# Minibinder design against a DUF1653 domain-containing protein

The target is a DUF1653 domain-containing protein from Novosphingobium sp. AP12, and the sequence used here may be just one domain of it.

Target sequence: MAAPAAPDAITRDDRLMAAKALGYRSIEDATDYRNSSKQDREFADMCEWFSLHRMRHQAPRVPAAARWRHKKRGTEYEVVAVGELQMSSNMLVDGSSVVIYRGDDDRHWVRCEDEFHDGRFEKVETT

The site is mostly helical. One stretch of the target supplies Leu16, Met17, Lys20, Ala21 and Leu22, followed by Gly23 in a loop. Another runs from Lys38 to His57, with Met46, Trp49, Phe50 and His53 flanked by charged residues.

Starting binder, a helical minibinder of 65 residues: NDKDFEENSEDVIYALSMMIGIFKELVEEGDEDNEDDLKYFTHLFTRVIKKHPKQFLILFKILSQ

The two are predicted to dock like this:
């Protein structure tokens, strides 16, 4: 198996959008082995442009990819995202269960599980 | 042919709107360092517009309101 690209590099949605913009019916058509080298390059570049635009507008603002070191442990980390914690009270404790949910603007929110289910949200049902 | 147009219209309009955003970013950040990227993107964007003239016209009307 070929090594995968980084998890959030180029997504299927990026490829689909690129294929449709360039006039292909599908990702399969855009990646057909019979396409010319120019077509392949254009598809790859378009995928990359869509992925970079998506990452720029969906990723939280993080200063230039700085590494952070835990002083006592010496281990290093990279800040991946900055988000908002939703709390109505100061009940978050280490190990608390949380619900992670995404709005239509693709922002991610985190809330304690018991707060998420306290009646402020309702399941959208279809029959 | 008409069915392909209907199925792709909203997605193509969205893709075109995203390409306008990319163009704006390249222009705003563009100077000597990324002039070649802007030129290449512009050539490709022009070809994309030519492939989807009806969708581009729809997007243009929306943006012109």
């Amino acid at each position: 198996m070929a090594a995968p690209a980084a998890p959030d590099a180029i997504t299927r949605d990026d490829r689909l959008m690129a294929a449709k913009a360039l006039g292909y019916r599908s990702i399969e058509d855009a990646t057909d082995y019979r396409n010319s080298s120019k077509q392949d390059r254009e598809f790859a570049d378009m995928c990359e442009w869509f992925s970079l635009h998506r990452m720029r507008h969906q990723a939280p603002r993080v200063p230039a990819a700085a590494r952070w070191r835990h002083k006592k442990r010496g281990t290093e980390y990279e800040v991946v995202a900055v988000g908002e914690l939703q709390m109505s009270s100061n009940m978050l404790v280490d190990g608390s269960s949380v619900v992670i949910y995404r709005g239509d603007d693709d922002r991610h929110w985190v809330r304690c599980e018991d707060e998420f289910h306290d009646g402020r949200f309702e399941k959208v049902e279809t029959t | 042919n008409d069915k392909d147009f209907e199925e792709n219209s909203e997605d193509v309009i969205y893709a075109l709107s995203m390409m306008i955003g990319i163009f704006k970013e390249l222009v705003e950040e563009g100077d000597e360092d990324n002039e070649d990227d802007l030129k290449y993107f512009t050539h490709l964007f022009t070809r994309v517009i030519k492939k989807h003239p009806k969708q581009f016209l729809i997007l243009f009307k929306i943006l012109s309101q």

All structures and binding outcomes here are computer predictions, not measurements. Each mutant is built on, and compared with, the best design so far, called the reference. Mutations are always in the binder.

## 1. Ile22 to Leu

Ile22 to Leu is predicted to render the binder less potent than the reference. In helix 1, Ile22 rests against the target's Trp49, Phe50 and His53, whereas the leucine mutant cannot be placed reliably on the target. The two side chains are equally large and both nonpolar, so this aromatic patch may be sensitive to where the chain branches. Isoleucine stays.

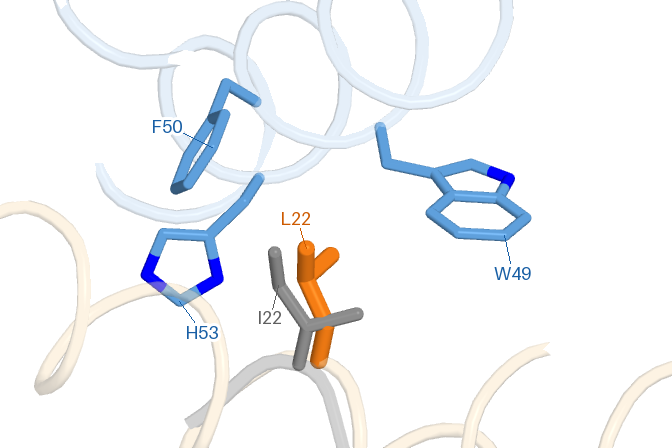
Ile22 to Leu beside the target's Trp49, Phe50 and His53, with the old side chain gray, the new one orange and target residues blue. Dashes in these pictures mark polar contacts in a single prediction; only those that persist from model to model count as bonds in the text.

## 2. Val12 to Ile and Tyr14 to Lys

Val12 to Ile with Tyr14 to Lys is a probable improvement in the model. Both lie in helix 1. Position 12 only grazes the target's Lys20 before and after, and Lys14 lies against the target's Met17 as the tyrosine did, presumably through its hydrocarbon stem. The binder shifts on the target, but these contacts do not explain the gain, and neither mutation can be credited alone. The pair enters the reference.

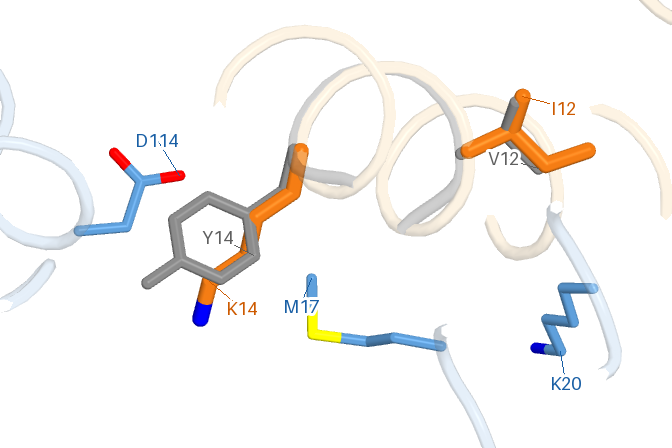
Tyr14 to Lys and Val12 to Ile near the target's Met17, Lys20 and Asp114, with the old binder laid onto the new pose.

## 3. His52 to Ser and Lys61 to Met

The predicted effect of His52 to Ser with Lys61 to Met is that binding gets much weaker. His52, in the loop after helix 2, hydrogen bonds to the target backbone at Lys20 and Ala21 and leans on Ala21. Lys61, in helix 3, has no lasting contact. The mutant has no dependable pose. Serine may be too short to reach that backbone, though an effect of Met61 cannot be excluded. Neither is kept.

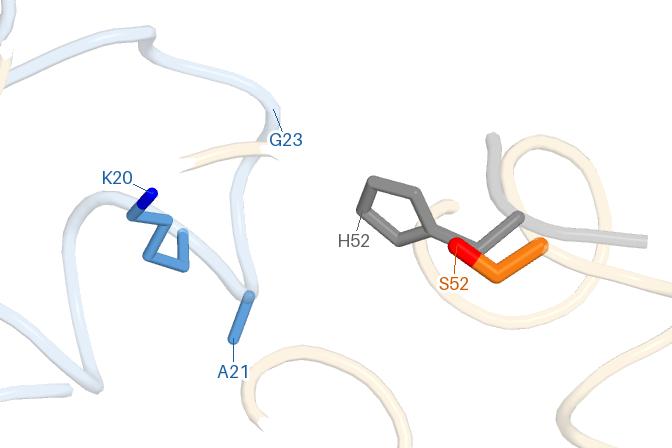
His52 to Ser beside the target's Lys20, Ala21 and Gly23.

## 4. Glu32 to Tyr and Leu44 to Phe

Predicted affinity after Glu32 to Tyr and Leu44 to Phe turns out far lower. Glu32 is a loop residue with no steady hold on the target, while Leu44 in helix 2 fits among the target's Glu42, Met46 and Trp49. The model finds no convincing complex for the mutant. A rigid phenyl ring may crowd a space suited to leucine, but the mutations are not separated. Both are dropped.

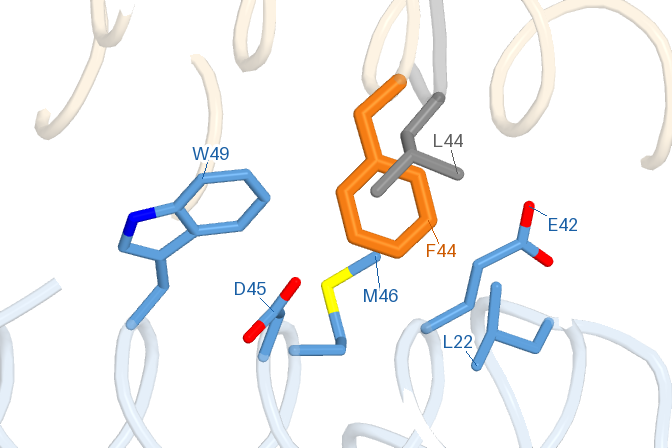
Leu44 to Phe among the target's Leu22, Glu42, Asp45, Met46 and Trp49.

## 5. Asn8 to Asp and Arg47 to Lys

Following Asn8 to Asp and Arg47 to Lys, modelled binding is essentially unaltered. In helix 1, Asn8 touches the target's Lys20, and aspartate makes that contact a salt bridge. In helix 2, Lys47 repeats what arginine did, pairing with the target's Glu42 while sitting near the like charge of Lys38. Exposed ion pairs compete with water, which may be why the new one shows no benefit. The reference stands.

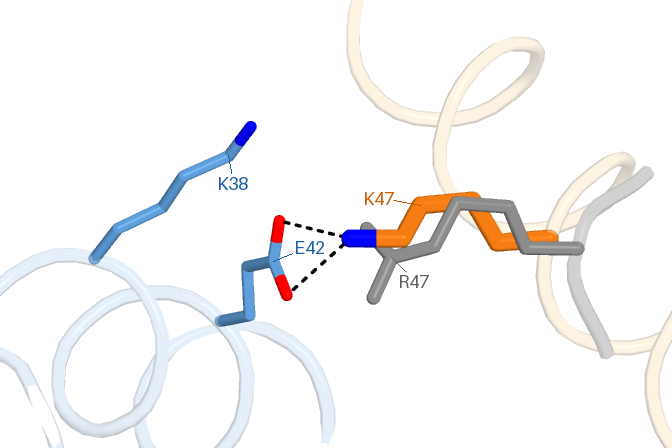
Arg47 to Lys beside the target's Lys38 and Glu42.

## 6. Asp31 to Ser and Lys61 to Asp

The mutant with Asp31 to Ser and Lys61 to Asp looks like a wash in the prediction. Neither loop position 31 nor position 61 in helix 3 engages the target steadily, before or after. That a charge reversal is tolerated at 61 also points toward His52 as the source of the loss in mutant 3. Neither mutation is adopted.

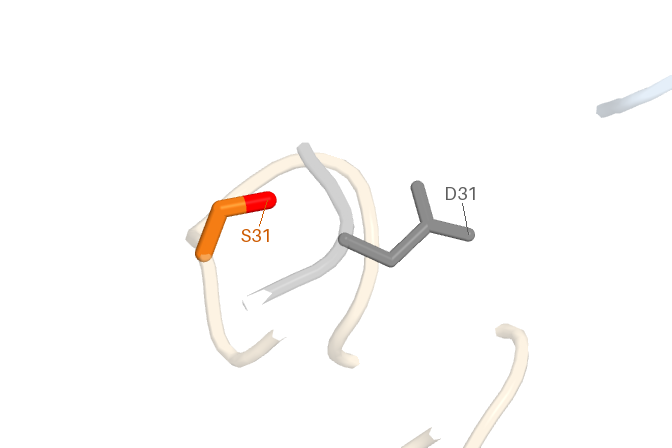
Asp31 to Ser, with the old binder laid onto the new pose and no target residue close enough to draw.

## 7. Lys51 to Gln

Lys51 to Gln is expected to leave the binder about as potent as the reference. Near the end of helix 2, lysine lies across the target's Leu22 and Gly23. Glutamine instead hydrogen bonds to the Gly23 backbone, and the pose moves. Packing seems to be traded for a polar contact of similar worth. Lysine remains.

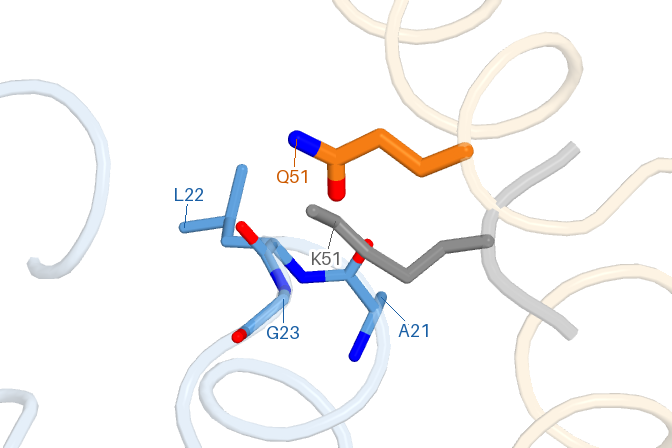
Lys51 to Gln beside the target's Ala21, Leu22 and Gly23.

## 8. Glu28 to Leu and Leu44 to Phe

Glu28 to Leu with Leu44 to Phe is a probable impairment, and a large one in the model. Glu28 in helix 1 has no regular contact, whereas Leu44 sits against the target's Glu42, Met46 and Trp49. No reliable pose emerges. Phe44 has now accompanied a steep drop with two different partners, making it the likelier cause, although it has not been tested alone. The pair is discarded.

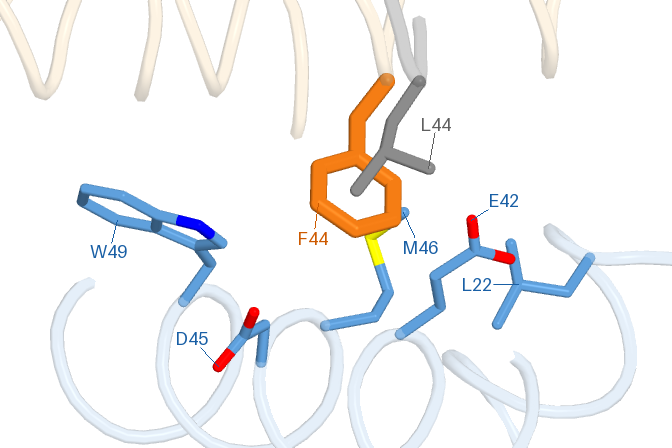
Leu44 to Phe with the target's Leu22, Glu42, Asp45, Met46 and Trp49.

## 9. Met18 to Phe

The expected effect of Met18 to Phe is that binding gets stronger. From the middle of helix 1, methionine contacts the target's Met17, Phe50 and His53. Phenylalanine keeps these and extends to Arg54, and the binder's Ile12 now settles against the target's Lys20. A broad, flat ring plausibly covers this largely nonpolar patch better than a flexible chain does. Phe18 joins the reference.

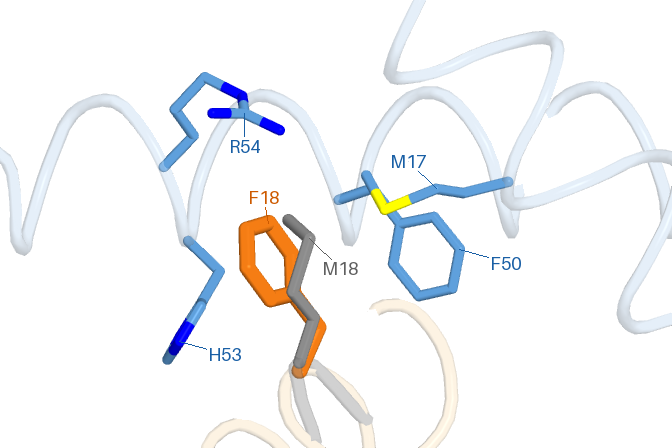
Met18 to Phe among the target's Met17, Phe50, His53 and Arg54, with the old binder laid onto the new pose.

## 10. Leu26 to Met and Asp37 to Glu

Computed affinity after Leu26 to Met and Asp37 to Glu turns out higher. Neither Leu26 in helix 1 nor Asp37 in helix 2 had a steady contact. Now Met26 packs against the target's Trp49 and Glu37 hydrogen bonds to it. Each new side chain reaches farther, which probably lets the pair engage both the nonpolar ring and the NH of the indole. Their separate contributions are unknown, and both are carried forward.

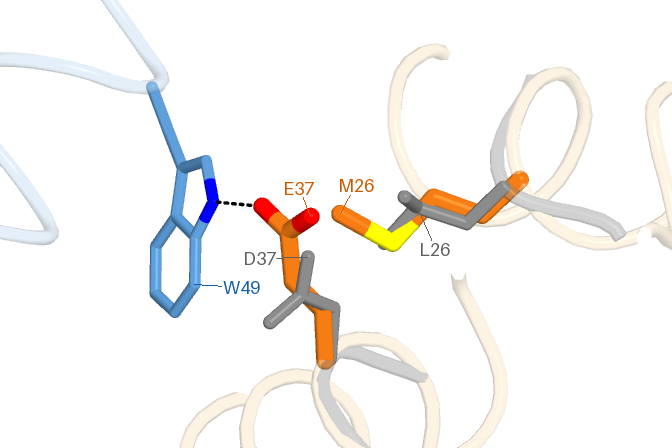
Leu26 to Met and Asp37 to Glu around the target's Trp49.

## 11. Phe18 to Asp

Following Phe18 to Asp, predicted binding is sharply reduced. Aspartate touches and hydrogen bonds to the target's His53 but gives up the ring's contacts with Met17, Phe50 and Arg54. The binder's Ala15 also loses the target's Met17. A hydrogen bond apparently cannot repay the lost packing and the cost of putting a charge in a greasy patch. Phenylalanine stays.

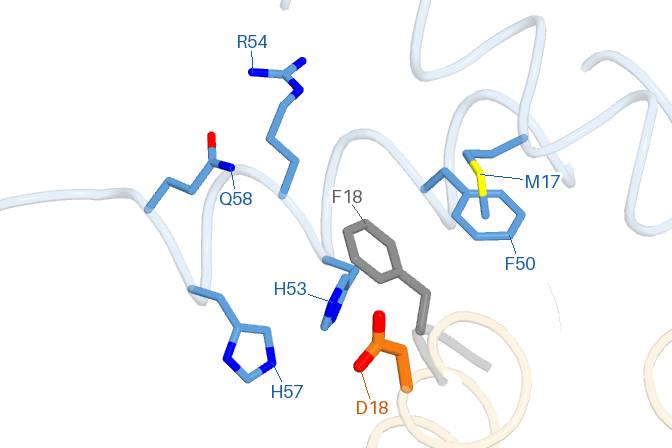
Phe18 to Asp near the target's Met17, Phe50, His53, Arg54, His57 and Gln58.

## 12. Asp11 to Ile

The Asp11 to Ile mutant looks like an improvement in the prediction. In helix 1, Asp11 lies against the target's Lys20 and forms a salt bridge with it. Isoleucine gives up the bridge but packs against Leu16, Met17 and Lys20. Covering these nonpolar groups, including the lysine's stem, seems to be worth more than pairing with its charge. Ile11 becomes part of the reference.

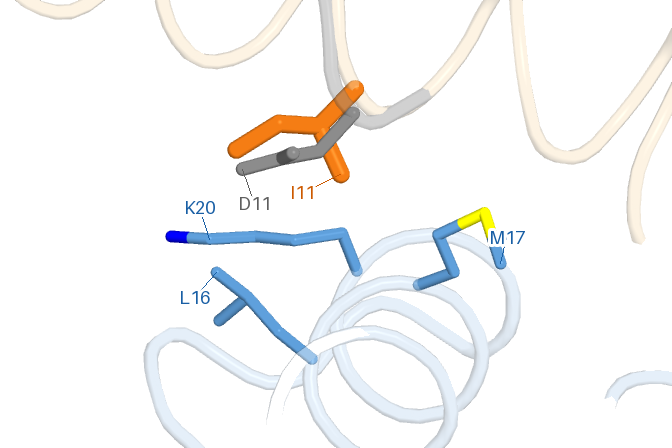
Asp11 to Ile beside the target's Leu16, Met17 and Lys20.

## 13. Gly21 to Glu and Asp31 to Thr

Gly21 to Glu with Asp31 to Thr is predicted to leave potency about equal to that of the reference. Gly21 in helix 1 only brushes the target's His53, while glutamate rests on it and adds a hydrogen bond. Loop position 31 still makes no steady contact. The added bond brings no evident gain, perhaps because the binder's Phe18 and Ile22 already cover His53. Neither mutation is kept.

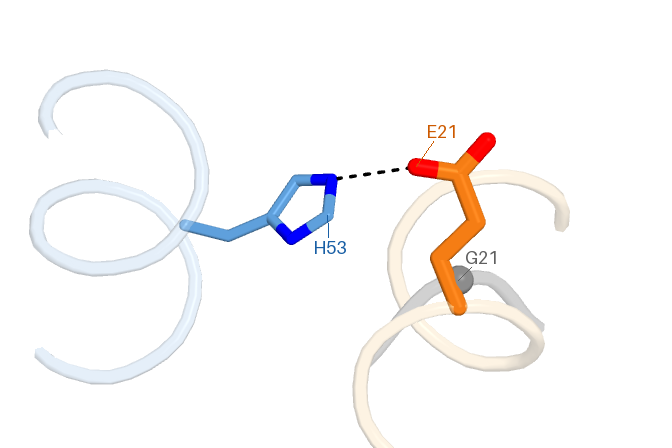
Gly21 to Glu beside the target's His53.

## 14. Leu44 to Tyr and His52 to Asp

Leu44 to Tyr with His52 to Asp is a probable impairment, severe in the model. The mutations replace both the leucine among the target's Glu42, Met46 and Trp49 and the histidine bonded to the backbone of Lys20 and Ala21, and the resulting pose is uncertain. Tyrosine may crowd the site as phenylalanine seemed to, and aspartate cannot donate hydrogen bonds as histidine can. Either could account for the loss, and both are dropped.

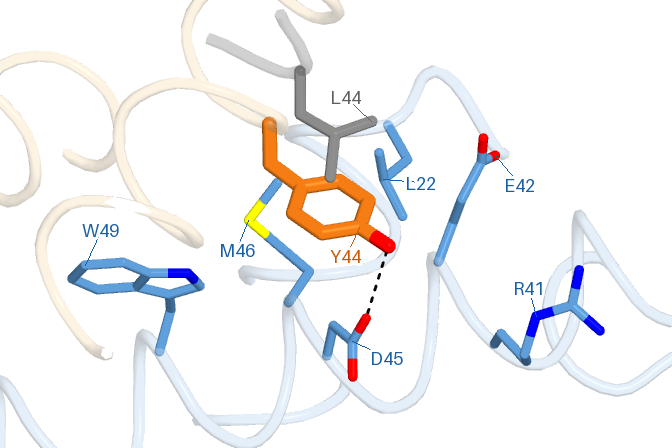
Leu44 to Tyr among the target's Leu22, Arg41, Glu42, Asp45, Met46 and Trp49.

## 15. Asn8 to Asp and His43 to Ser

The predicted effect of Asn8 to Asp with His43 to Ser is that binding gets neither stronger nor weaker. Asn8 by now hydrogen bonds to the target's Lys20, and aspartate substitutes a salt bridge while keeping the packing. Position 43 in helix 2 has no lasting contact in either form. As in mutant 5, a charge opposite Lys20 appears to add little. The reference is unchanged.

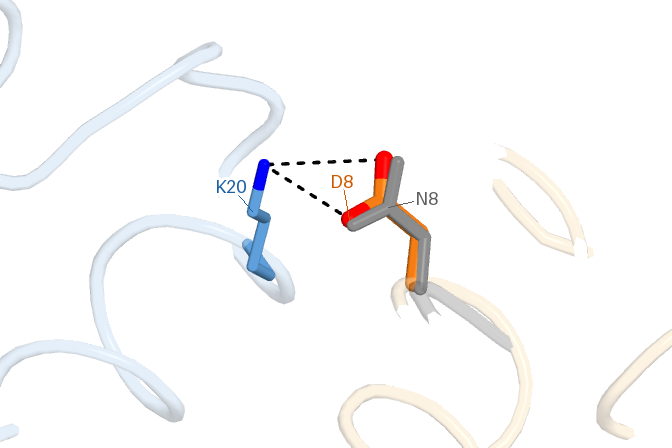
Asn8 to Asp beside the target's Lys20.

## 16. Phe18 to Asp

Predicted affinity after Phe18 to Asp, this time in the reference carrying Ile11, turns out far lower. The ring that covered the target's Met17, Phe50, His53 and Arg54 is gone, and the model cannot settle on a pose. The added packing at position 11 evidently does not compensate. Phe18 is retained.

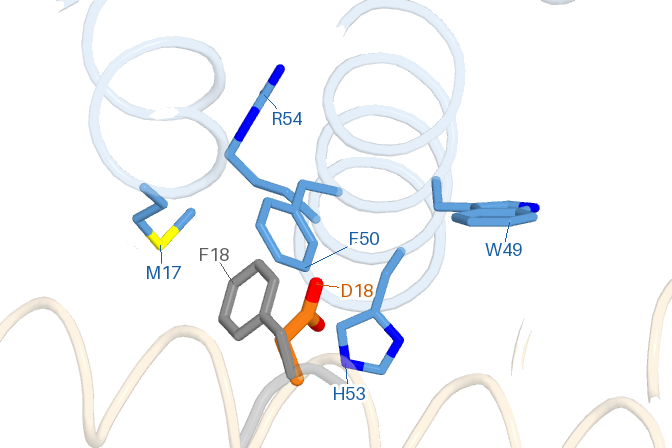
Phe18 to Asp near the target's Met17, Trp49, Phe50, His53 and Arg54, with the mutant laid onto the earlier design's pose.

## 17. Phe18 to Asp and Gly21 to Glu

Following Phe18 to Asp and Gly21 to Glu, modelled binding is greatly reduced. In place of the ring's broad contact, Asp18 only skims the target's Trp49 and His53. Glu21 lacks even the glancing contact that glycine had with His53, and the binder's Ile22 loses the target's Phe50. Asp18 alone is enough for a drop of this kind, while Glu21 was tolerated in mutant 13, so position 18 is the probable cause. Neither is adopted.

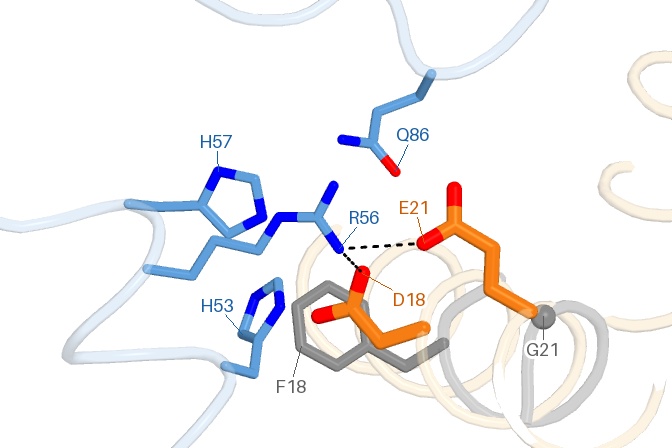
Phe18 to Asp and Gly21 to Glu with the target's His53, Arg56, His57 and Gln86, the old binder laid onto the new pose.

## 18. Glu37 to Leu and Phe41 to Tyr

The mutant with Glu37 to Leu and Phe41 to Tyr looks like a big step backward in the prediction. Both helix 2 residues engage the target's Trp49, Glu37 by a hydrogen bond and Phe41 by packing, and the mutant gives no trustworthy pose. Leucine cannot make that bond, and tyrosine may push a hydroxyl into a nonpolar space. The two effects cannot be separated, and the reference stands.

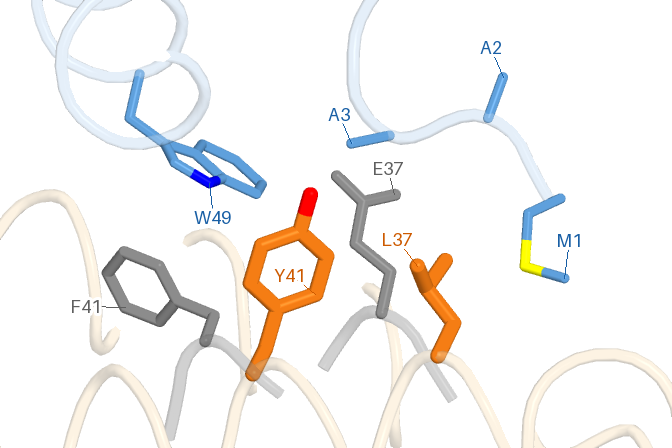
Phe41 to Tyr and Glu37 to Leu with the target's Met1, Ala2, Ala3 and Trp49.

## The best design and what the target favors

The best design is mutant 12, which carries Asp11 to Ile, Val12 to Ile, Tyr14 to Lys, Met18 to Phe, Leu26 to Met and Asp37 to Glu. It is predicted to bind far better than the starting binder, and its interface is modelled with confidence.

Final sequence: NDKDFEENSEIIIKALSFMIGIFKEMVEEGDEDNEDELKYFTHLFTRVIKKHPKQFLILFKILSQ

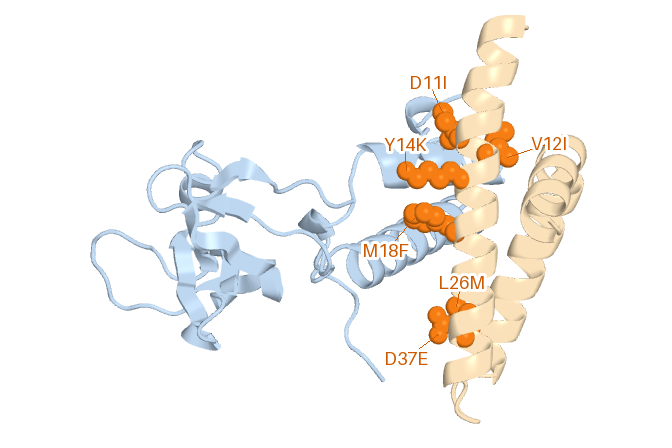
The whole final complex, with the target pale blue, the binder pale orange and side chains that differ from the start as orange spheres.

The predictions favor a well-fitted nonpolar face on binder helix 1. It calls for a hydrophobic residue such as isoleucine at 11 against the target's Leu16, Met17 and Lys20, phenylalanine at 18 over Met17, Phe50, His53 and Arg54, and isoleucine at 22 against Trp49, Phe50 and His53. The binder's Ala15 and Met19 complete this face, though neither was varied. The target's Trp49 is best surrounded, with the binder's Met26, Tyr40, Phe41 and Leu44 packing against it and Glu37 supplying a hydrogen bond.

Around that core, the favored design keeps binder His52 on the target backbone at Lys20 and Ala21, and a positive residue at 47 opposite the target's Glu42. The binder's Glu25 and Glu29 pair with the target's Arg56, and Tyr40 bonds to its Asp45, all untested by mutation. Binder positions 8, 31, 43 and 51 appear tolerant, and extra polar contacts with the target's Lys20, Gly23 or His53 bring no clear predicted gain.

The predictions argue against aspartate at binder position 18 and leucine at 22. On the less direct evidence of paired mutations, they also argue against aromatic rings at 44, short polar replacements for His52, and Leu37 combined with Tyr41.